# Interface changes in an antibody Fv against an Actinomycetes transposase

A tryptophan near the end of a helix marks this site on a transposase from Actinomycetes. The binder is an antibody Fv with a heavy chain (HC) and a light chain (LC). All structures and effects are computational predictions, not measurements.

Target: MGRQSYSAEFRRKVLDLLAWGRSVAAVAHDLDLSDQSICNWRRQDRIDRGEAPGLSSAENHSRRRGR

Starting design: VH: QVQLLQSGAELVRPGASVTLSCKASGYTFTNDPVHWVKQTPVRGLDWIGAFFPAFDLRASNQKVKGRAILTADKSSSTAYMELRSLTSEDSAVYYCTRGIPGVDMAVWGTGTTVTVSS VL: DVLMTQTPLSLPVSLGGQASISCRSSQSLVDSDGEIYLEWYLQKPGQSPKLLIYKASNRFSGVPDRFSGSGSGTDFTLKISRVETEDLGVYYCFQSLISPDTFGGGTKLEIK

Structure prediction before any mutation:
Amino acid sequence: MGRQSYSAEFRRKVLDLLAWGRSVAAVAHDLDLSDQSICNWRRQDRIDRGEAPGLSSAENHSRRRGR
Amino acid sequence: QVQLLQSGAELVRPGASVTLSCKASGYTFTNDPVHWVKQTPVRGLDWIGAFFPAFDLRASNQKVKGRAILTADKSSSTAYMELRSLTSEDSAVYYCTRGIPGVDMAVWGTGTTVTVSS
Amino acid sequence: DVLMTQTPLSLPVSLGGQASISCRSSQSLVDSDGEIYLEWYLQKPGQSPKLLIYKASNRFSGVPDRFSGSGSGTDFTLKISRVETEDLGVYYCFQSLISPDTFGGGTKLEIK
């Protein structure tokens, strides 16, 4: 119904659909998601798995703003 | 080695429902998407819909919206399609399919013929 | 829905000859990930369809190299060199980029 936050479990399931060969556009349509969100999640997953440069999800979470 | 064995032919009356089964063998049934495809001589192959076990999500063609119920039972490695409110236009061969990583419809079932007649 | 138009509807060819089958989509089949969501299937008489080509040009496991797929965007081609009797049947293109997934109308390959 309304907008909801996307859990790590939900994001993992989305990435699994892509791994099975479902297109970004099809997953976005079927699940009412934006293509950009799905692409961002895939990029972050590659970083987390050491396949691309960048801050891991753990590193991003642990970095606090109010220092 | 991987097979999808579908239930036998169905002869049904208009207005009735039918449930088609699709049993996987030769692999562990998991969260793989399952697609269903209709075939008639006139229209050829038509995609009916898909079940995505990971999300308990169903996508379906508008032509069958509300009449096709897609489910799966992981313990028996069997997918099901219930098609309700049958008409003669539902007479067809119905296939189930599943993918392998990177390929969505790599394995096709044996097909089930449904004949709707009064 | 994405309309998939195949030509020709029927394609007679001599044994050992070459066949070329065209498929056009009403929308581009290239996704934001750069992949092409176009597949080719063959249904031999009395059998279930079988995958030949995925992502426009990749041969599926066990498919002879005399089958080749090409194209991008909206215009795709399946070529079969050195046609054999086991190649007879109906060829379908298929798109899975935009739900609902859609098939082309089919091309029947026949030996002259």
């Amino acid at each position: 119904m309304g907008r909801q936050s996307y859990s790590a479990e939900f994001r993992r399931k989305v990435l699994d659909l892509l791994a099975w060969g479902r297109s970004v556009a099809a997953v976005a349509h079927d699940l009412d998601l934006s293509d950009q969100s799905i692409c961002n999640w895939r990029r972050q997953d590659r970083i987390d798995r050491g396949e691309a440069p960048g801050l891991s999800s753990a590193e991003n979470h642990s970095r606090r703003r109010g220092r | 080695q991987v097979q999808l064995l579908q239930s036998g032919a169905e002869l049904v009356r208009p207005g009735a429902s039918v449930t088609l089964s699709c049993k996987a063998s030769g692999y562990t049934f998991t969260n793989d998407p399952v697609h269903w495809v209709k075939q008639t001589p006139v229209r050829g192959l038509d995609w009916i819909g898909a079940f995505f076990p990971a999300f308990d999500l169903r996508a379906s063609n508008q032509k069958v919206k509300g009449r096709a119920i897609l489910t799966a039972d992981k313990s028996s490695s069997t997918a099901y399609m219930e098609l309700r409110s049958l008409t003669s236009e539902d007479s067809a061969v119905y296939y189930c399919t599943r993918g392998i990583p990177g390929v969505d419809m790599a394995v096709w079932g044996t097909g089930t013929t449904v004949t709707v007649s009064s | 829905d994405v309309l998939m138009t195949q030509t020709p509807l029927s394609l007679p060819v001599s044994l050992g000859g070459q066949a070329s089958i065209s498929c056009r989509s009403s929308q581009s089949l290239v996704d934001s990930d750069g992949e092409i969501y176009l597949e080719w299937y063959l249904q031999k008489p009395g059998q279930s369809p079988k995958l030949l080509i995925y992502k426009a040009s990749n041969r599926f496991s066990g498919v002879p190299d005399r089958f080749s797929g090409s194209g991008s965007g909206t215009d795709f081609t399946l070529k079969i060199s050195r046609v054999e009797t086991e190649d007879l049947g109906v060829y379908y293109c298929f798109q899975s980029l935009i739900s609902p997934d859609t098939f082309g109308g089919g091309t029947k390959l026949e030996i002259k």

Numbering is sequential along each chain, and residues without an HC or LC prefix belong to the target. Each variant is built on and compared with the reference, the best design so far.

## 1. LC Asp33 to Glu

LC Asp33, in CDR-L1, forms a salt bridge with Arg42. The Glu variant is predicted to bind much more tightly and becomes the reference. LC Glu33 pairs with both Arg42 and Arg46, probably because its extra methylene extends the carboxylate's reach.

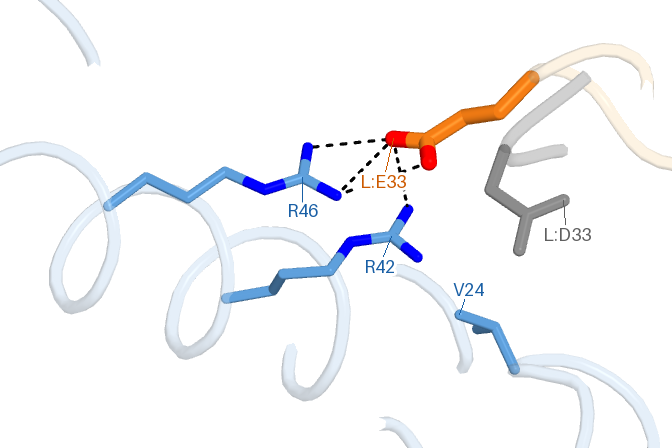
LC Asp33 to Glu near Val24, Arg42 and Arg46, with the old side chain gray, the new one orange and target residues blue. Here and below, any dashes link polar atoms that lie close in one sampled model; the text follows the consensus of the predictions, so the two can differ.

## 2. HC Asp32 to Glu, HC Pro101 to Arg, LC Leu97 to Ala

HC Asp32 (CDR-H1) and HC Pro101 (CDR-H3) rest against Trp20, while LC Leu97 (CDR-L3) makes backbone hydrogen bonds with Ser23 and Ala26. Together, the changes impair predicted binding. Both new HC residues still touch Trp20, but LC Ala97 loses the Ala26 bond. No single change can be blamed.

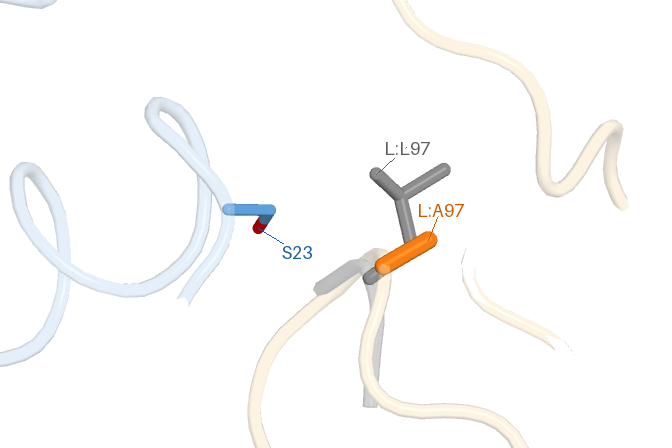
LC Leu97 to Ala beside Ser23.

## 3. HC Leu57 to Pro, LC Tyr37 to Trp, LC Pro100 to Val

HC Leu57 (CDR-H2) contacts Leu31, LC Tyr37 (CDR-L1) lies against Ser23, and LC Pro100 (CDR-L3) grazes His29. Modelled binding is far weaker, and the variant cannot be placed reliably on the target. Moving prolines may reshape the loops, and Trp may crowd the interface, but these effects cannot be separated.

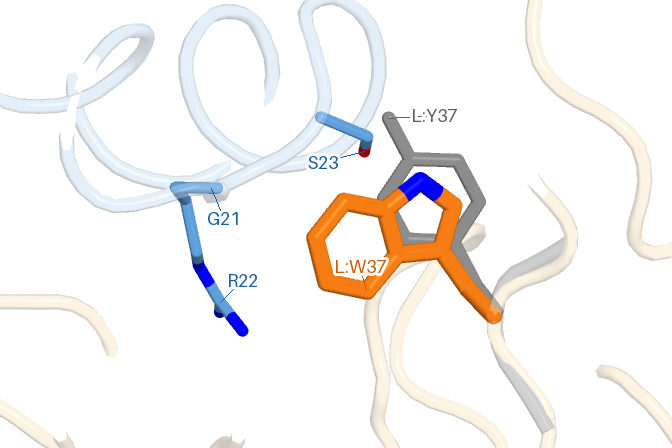
LC Tyr37 to Trp, overlaid on the earlier pose, with Gly21, Arg22 and Ser23.

## 4. HC Asp32 to Phe

HC Asp32 leans on Trp20. Essentially no effect on affinity is expected from Phe, and the reference stands. The ring also touches Trp20, suggesting that this contact needs no charge and gains little from aromaticity.

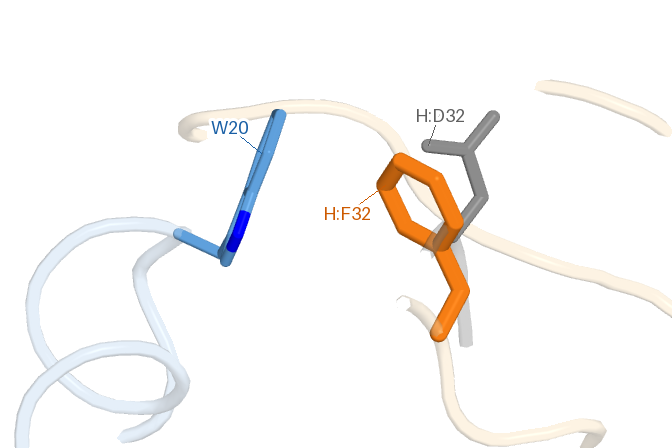
HC Asp32 to Phe beside Trp20.

## 5. LC Ser99 to Asn

LC Ser99, in CDR-L3, touches Ala26 and His29 and hydrogen-bonds to His29 and Asp30. With Asn, computed binding declines. The Asp30 bond survives, but the His29 bond, the Ala26 contact and the backbone bond from LC Leu97 to Ala26 disappear. A small hydroxyl probably fits this helix face better.

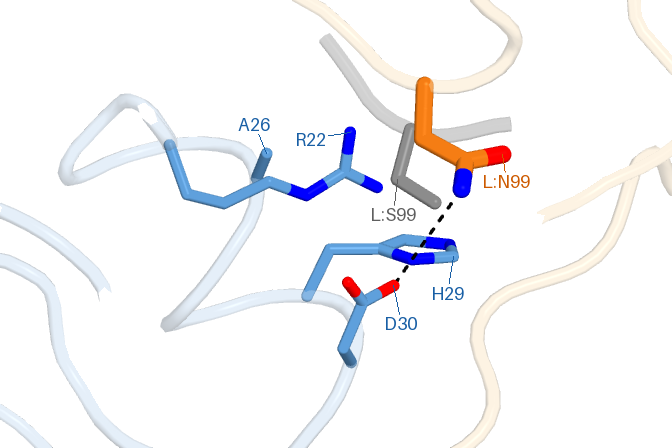
LC Ser99 to Asn with Arg22, Ala26, His29 and Asp30.

## 6. HC Ile100 to Val

HC Ile100, in CDR-H3, only brushes Trp20. The Val variant is predicted to bind about as tightly as the reference and is not retained. Its contact is equally marginal, so the missing methyl probably contributes little.

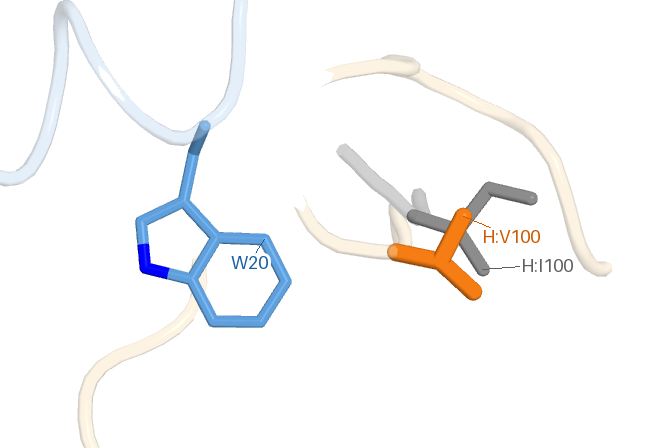
HC Ile100 to Val near Trp20.

## 7. HC Phe52 to Leu

HC Phe52, in CDR-H2, sits against Leu17. Introducing Leu severely impairs modelled binding. The Leu17 contact persists, while HC Asp32 leaves Trp20. A flat ring may fill this space better than a branched side chain.

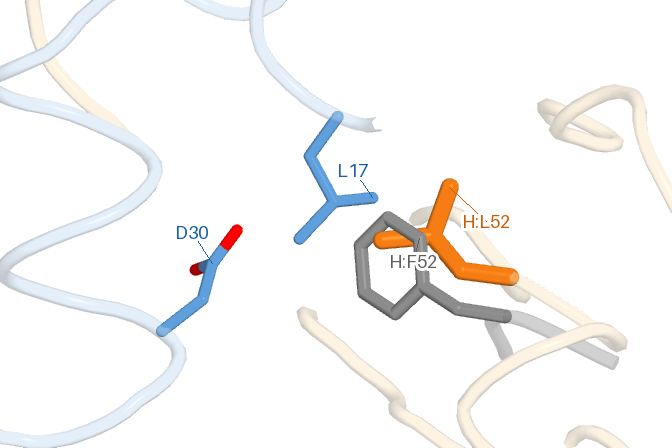
HC Phe52 to Leu with Leu17 and Asp30.

## 8. LC Leu97 to Ile

LC Leu97 bonds through its backbone to Ser23 and Ala26. The Ile variant binds more strongly in the model and becomes the reference. Both bonds remain, and HC Asp32 loses touch with Trp20, so the contacts do not explain the gain. Beta branching might steady the loop.

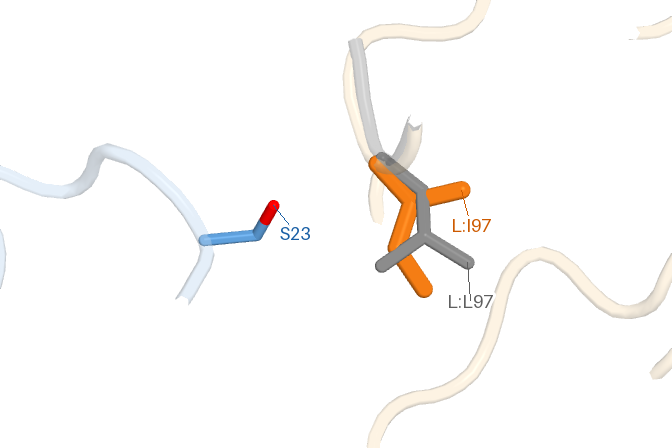
LC Leu97 to Ile beside Ser23.

## 9. HC Phe52 to Leu, with LC Ile97 present

HC Phe52 still contacts Leu17 in this reference. The expected effect of Leu on affinity is detrimental. It keeps the Leu17 contact, and this time HC Asp32 regains Trp20, which points to the missing ring as the likelier cause in both backgrounds.

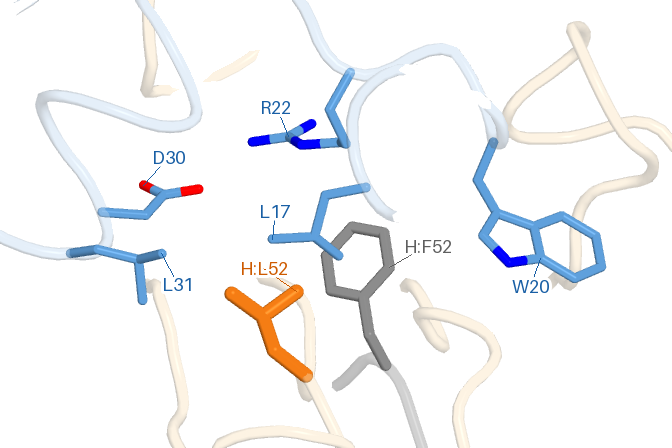
HC Phe52 to Leu with Leu17, Trp20, Arg22, Asp30 and Leu31.

## 10. HC Ile100 to Lys

HC Ile100 remains on the fringe of Trp20. With Lys, computed binding stays about level, and the reference is kept. Lys scarcely reaches Trp20 either, consistent with a peripheral position that tolerates charge.

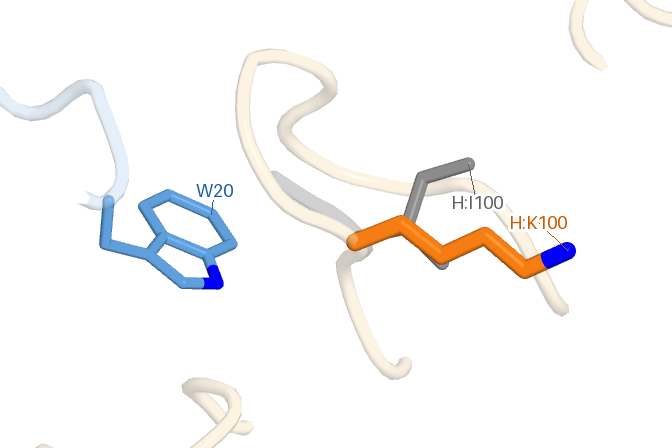
HC Ile100 to Lys near Trp20.

## 11. LC Tyr37 to Arg

LC Tyr37 lies against Ser23 in a target loop. The Arg variant is predicted to bind far less tightly. It retains that contact and adds a hydrogen bond to the Gly21 backbone. Losing the ring, or placing positive charge near Arg22, may outweigh the new bond.

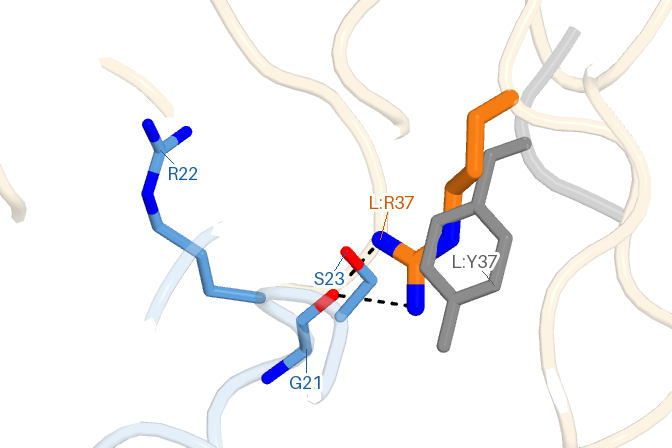
LC Tyr37 to Arg with Gly21, Arg22 and Ser23.

## 12. LC Ile98 to Met, LC Ser99 to Arg, LC Asp101 to Gln

In CDR-L3, LC Ile98 grazes Ala25, LC Ser99 contacts Ala26, His29 and Asp30, and LC Asp101 forms a salt bridge with Arg22. The combination impairs predicted binding. LC Met98 stays peripheral, LC Arg99 pairs with Asp30 but approaches Arg22, and LC Gln101 makes no stable contact. Poorer charge matching around Arg22 is a plausible cause, though no change is isolated.

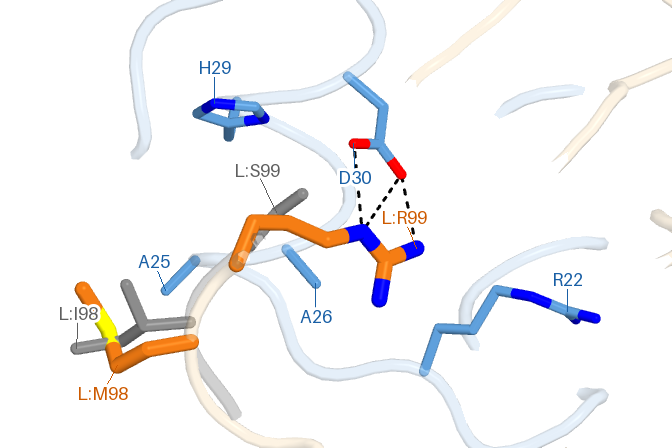
LC Ser99 to Arg and LC Ile98 to Met with Arg22, Ala25, Ala26, His29 and Asp30.

## 13. LC Ser96 to His

LC Ser96, in CDR-L3, lightly touches Arg22, Ser23 and Ala26. The His variant binds less strongly in the model. It hydrogen-bonds to the Gly21 backbone, while the backbone bond of HC Gly102 moves from Trp20 to Ala19. The larger side chain may disturb the fit of the target loop.

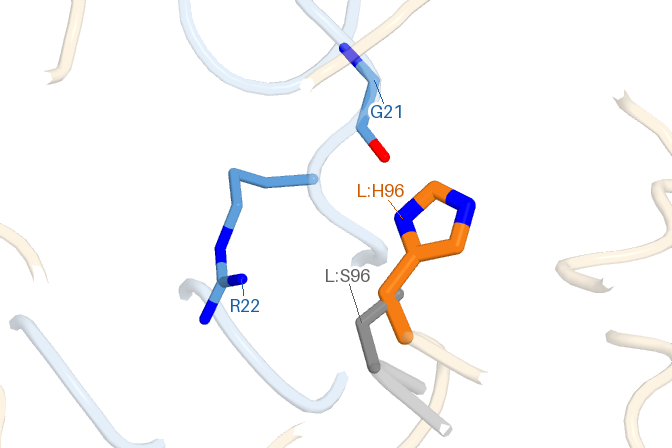
LC Ser96 to His with Gly21 and Arg22.

## 14. HC Phe52 to Tyr, HC Leu57 to Ile, HC Pro101 to Asp

HC Phe52 contacts Leu17, HC Leu57 contacts Leu17 and Leu31, and HC Pro101 rests on Trp20. The expected effect on affinity is beneficial, and this variant becomes the reference. HC Tyr52 touches Leu17, Asp30 and Leu31 and hydrogen-bonds to Arg22 and Asp30. HC Ile57 only skims the target, and HC Asp101 has no stable contact. The added hydroxyl is an appealing explanation, but credit belongs to the set.

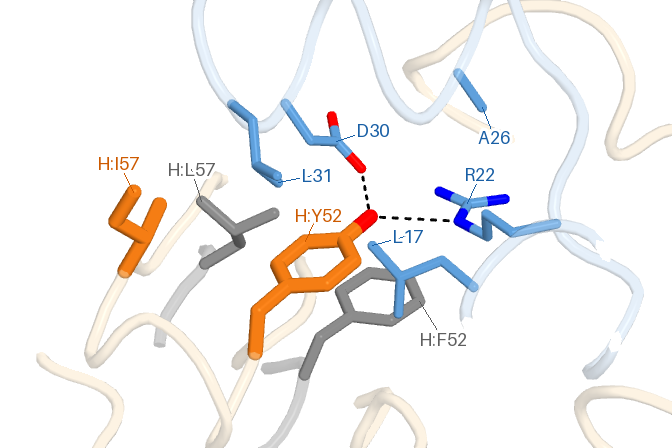
HC Phe52 to Tyr and HC Leu57 to Ile with Leu17, Arg22, Ala26, Asp30 and Leu31, the old binder overlaid on the new pose.

## 15. LC Asp101 to Trp

LC Asp101 pairs with Arg22. With Trp, computed binding falls sharply, and no reliable binding arrangement emerges. The change removes the countercharge and adds bulk, either of which could be responsible.

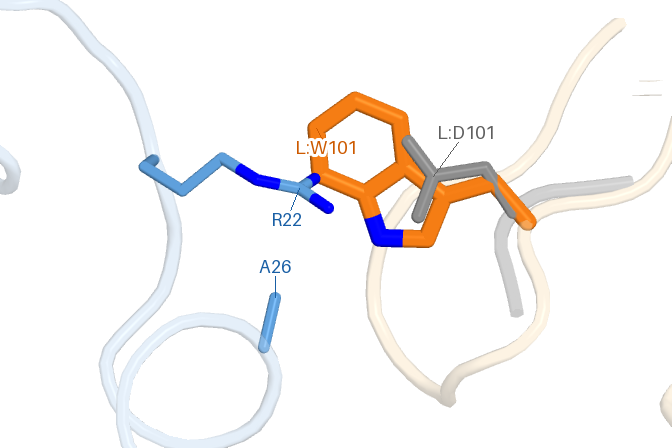
LC Asp101 to Trp, overlaid on the earlier pose, with Arg22 and Ala26.

## 16. HC Tyr52 to Leu

HC Tyr52 links Leu17 and Leu31 with the charged Arg22 and Asp30. The Leu variant is predicted to bind far less tightly. It still touches Leu17 and Asp30 but loses Leu31 and the hydrogen bonds. Because Leu also trails Phe, the loss cannot be assigned to the hydroxyl alone.

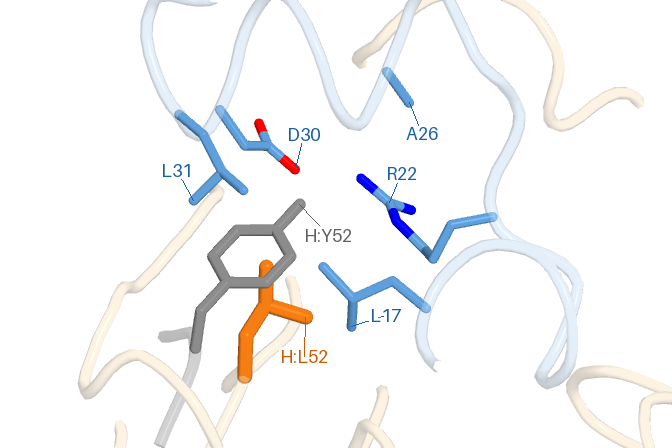
HC Tyr52 to Leu with Leu17, Arg22, Ala26, Asp30 and Leu31.

## 17. HC Ala59 to Leu, HC Asp104 to Arg, LC Ser99 to Asp

HC Ala59 (CDR-H2) touches Asp30, HC Asp104 (CDR-H3) shares a backbone hydrogen bond with Trp20, and LC Ser99 bonds to His29 and Asp30. These changes greatly impair modelled binding, and the binder shifts position. HC Leu59 meets Arg22, and HC Arg104 bonds to the Gly21 backbone close to Arg22. LC Asp99 pairs with Arg22 but sits near Asp30, and HC Tyr52 loses its Arg22 bond. Like-charge repulsion may contribute, though the individual effects are unresolved.

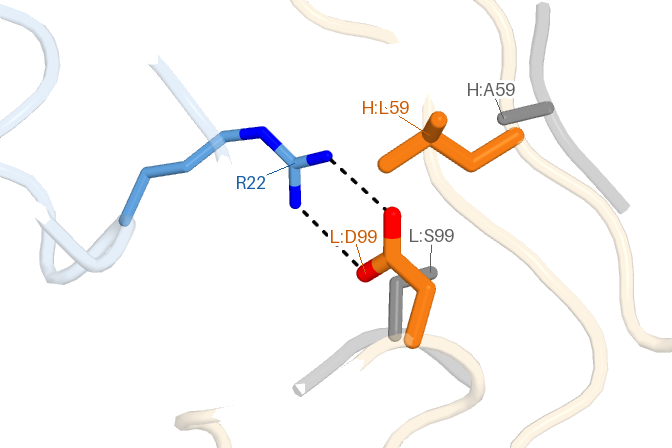
LC Ser99 to Asp and HC Ala59 to Leu with Arg22, the old binder overlaid on the new pose.

## The resulting design

Variant 14 is the best overall, carrying LC Glu33, LC Ile97, HC Tyr52, HC Ile57 and HC Asp101. It is predicted to bind far better than the starting design, with moderate confidence in the interface.

Final design: VH: QVQLLQSGAELVRPGASVTLSCKASGYTFTNDPVHWVKQTPVRGLDWIGAFYPAFDIRASNQKVKGRAILTADKSSSTAYMELRSLTSEDSAVYYCTRGIDGVDMAVWGTGTTVTVSS VL: DVLMTQTPLSLPVSLGGQASISCRSSQSLVDSEGEIYLEWYLQKPGQSPKLLIYKASNRFSGVPDRFSGSGSGTDFTLKISRVETEDLGVYYCFQSIISPDTFGGGTKLEIK

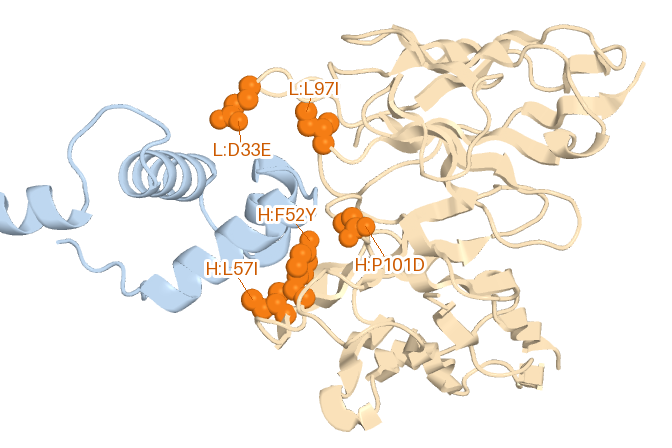
The final complex, with the target pale blue, the binder pale orange and side chains that differ from the start as orange spheres.

## What the target wants from a binder

The predictions favor acidic partners for the target's arginines: Glu at LC 33 to reach Arg42 and Arg46, and Asp at LC 101 for Arg22. They favor an aromatic ring at HC 52 against Leu17, with Tyr also able to bond to Arg22 and Asp30. HC Phe55, never varied, covers the neighboring patch of Phe10, Lys13, Val14, Leu17 and Leu31.

Around Ser23 and the following helix, the model prefers Tyr at LC 37, Ile at LC 97 and small serines at LC 96 and LC 99. HC 32 and HC 100, beside Trp20, tolerate the single changes tried.

The predictions argue against Leu at HC 52 and against added bulk or positive charge around Gly21 and Arg22. A new hydrogen bond or salt bridge there is not enough to ensure better predicted binding.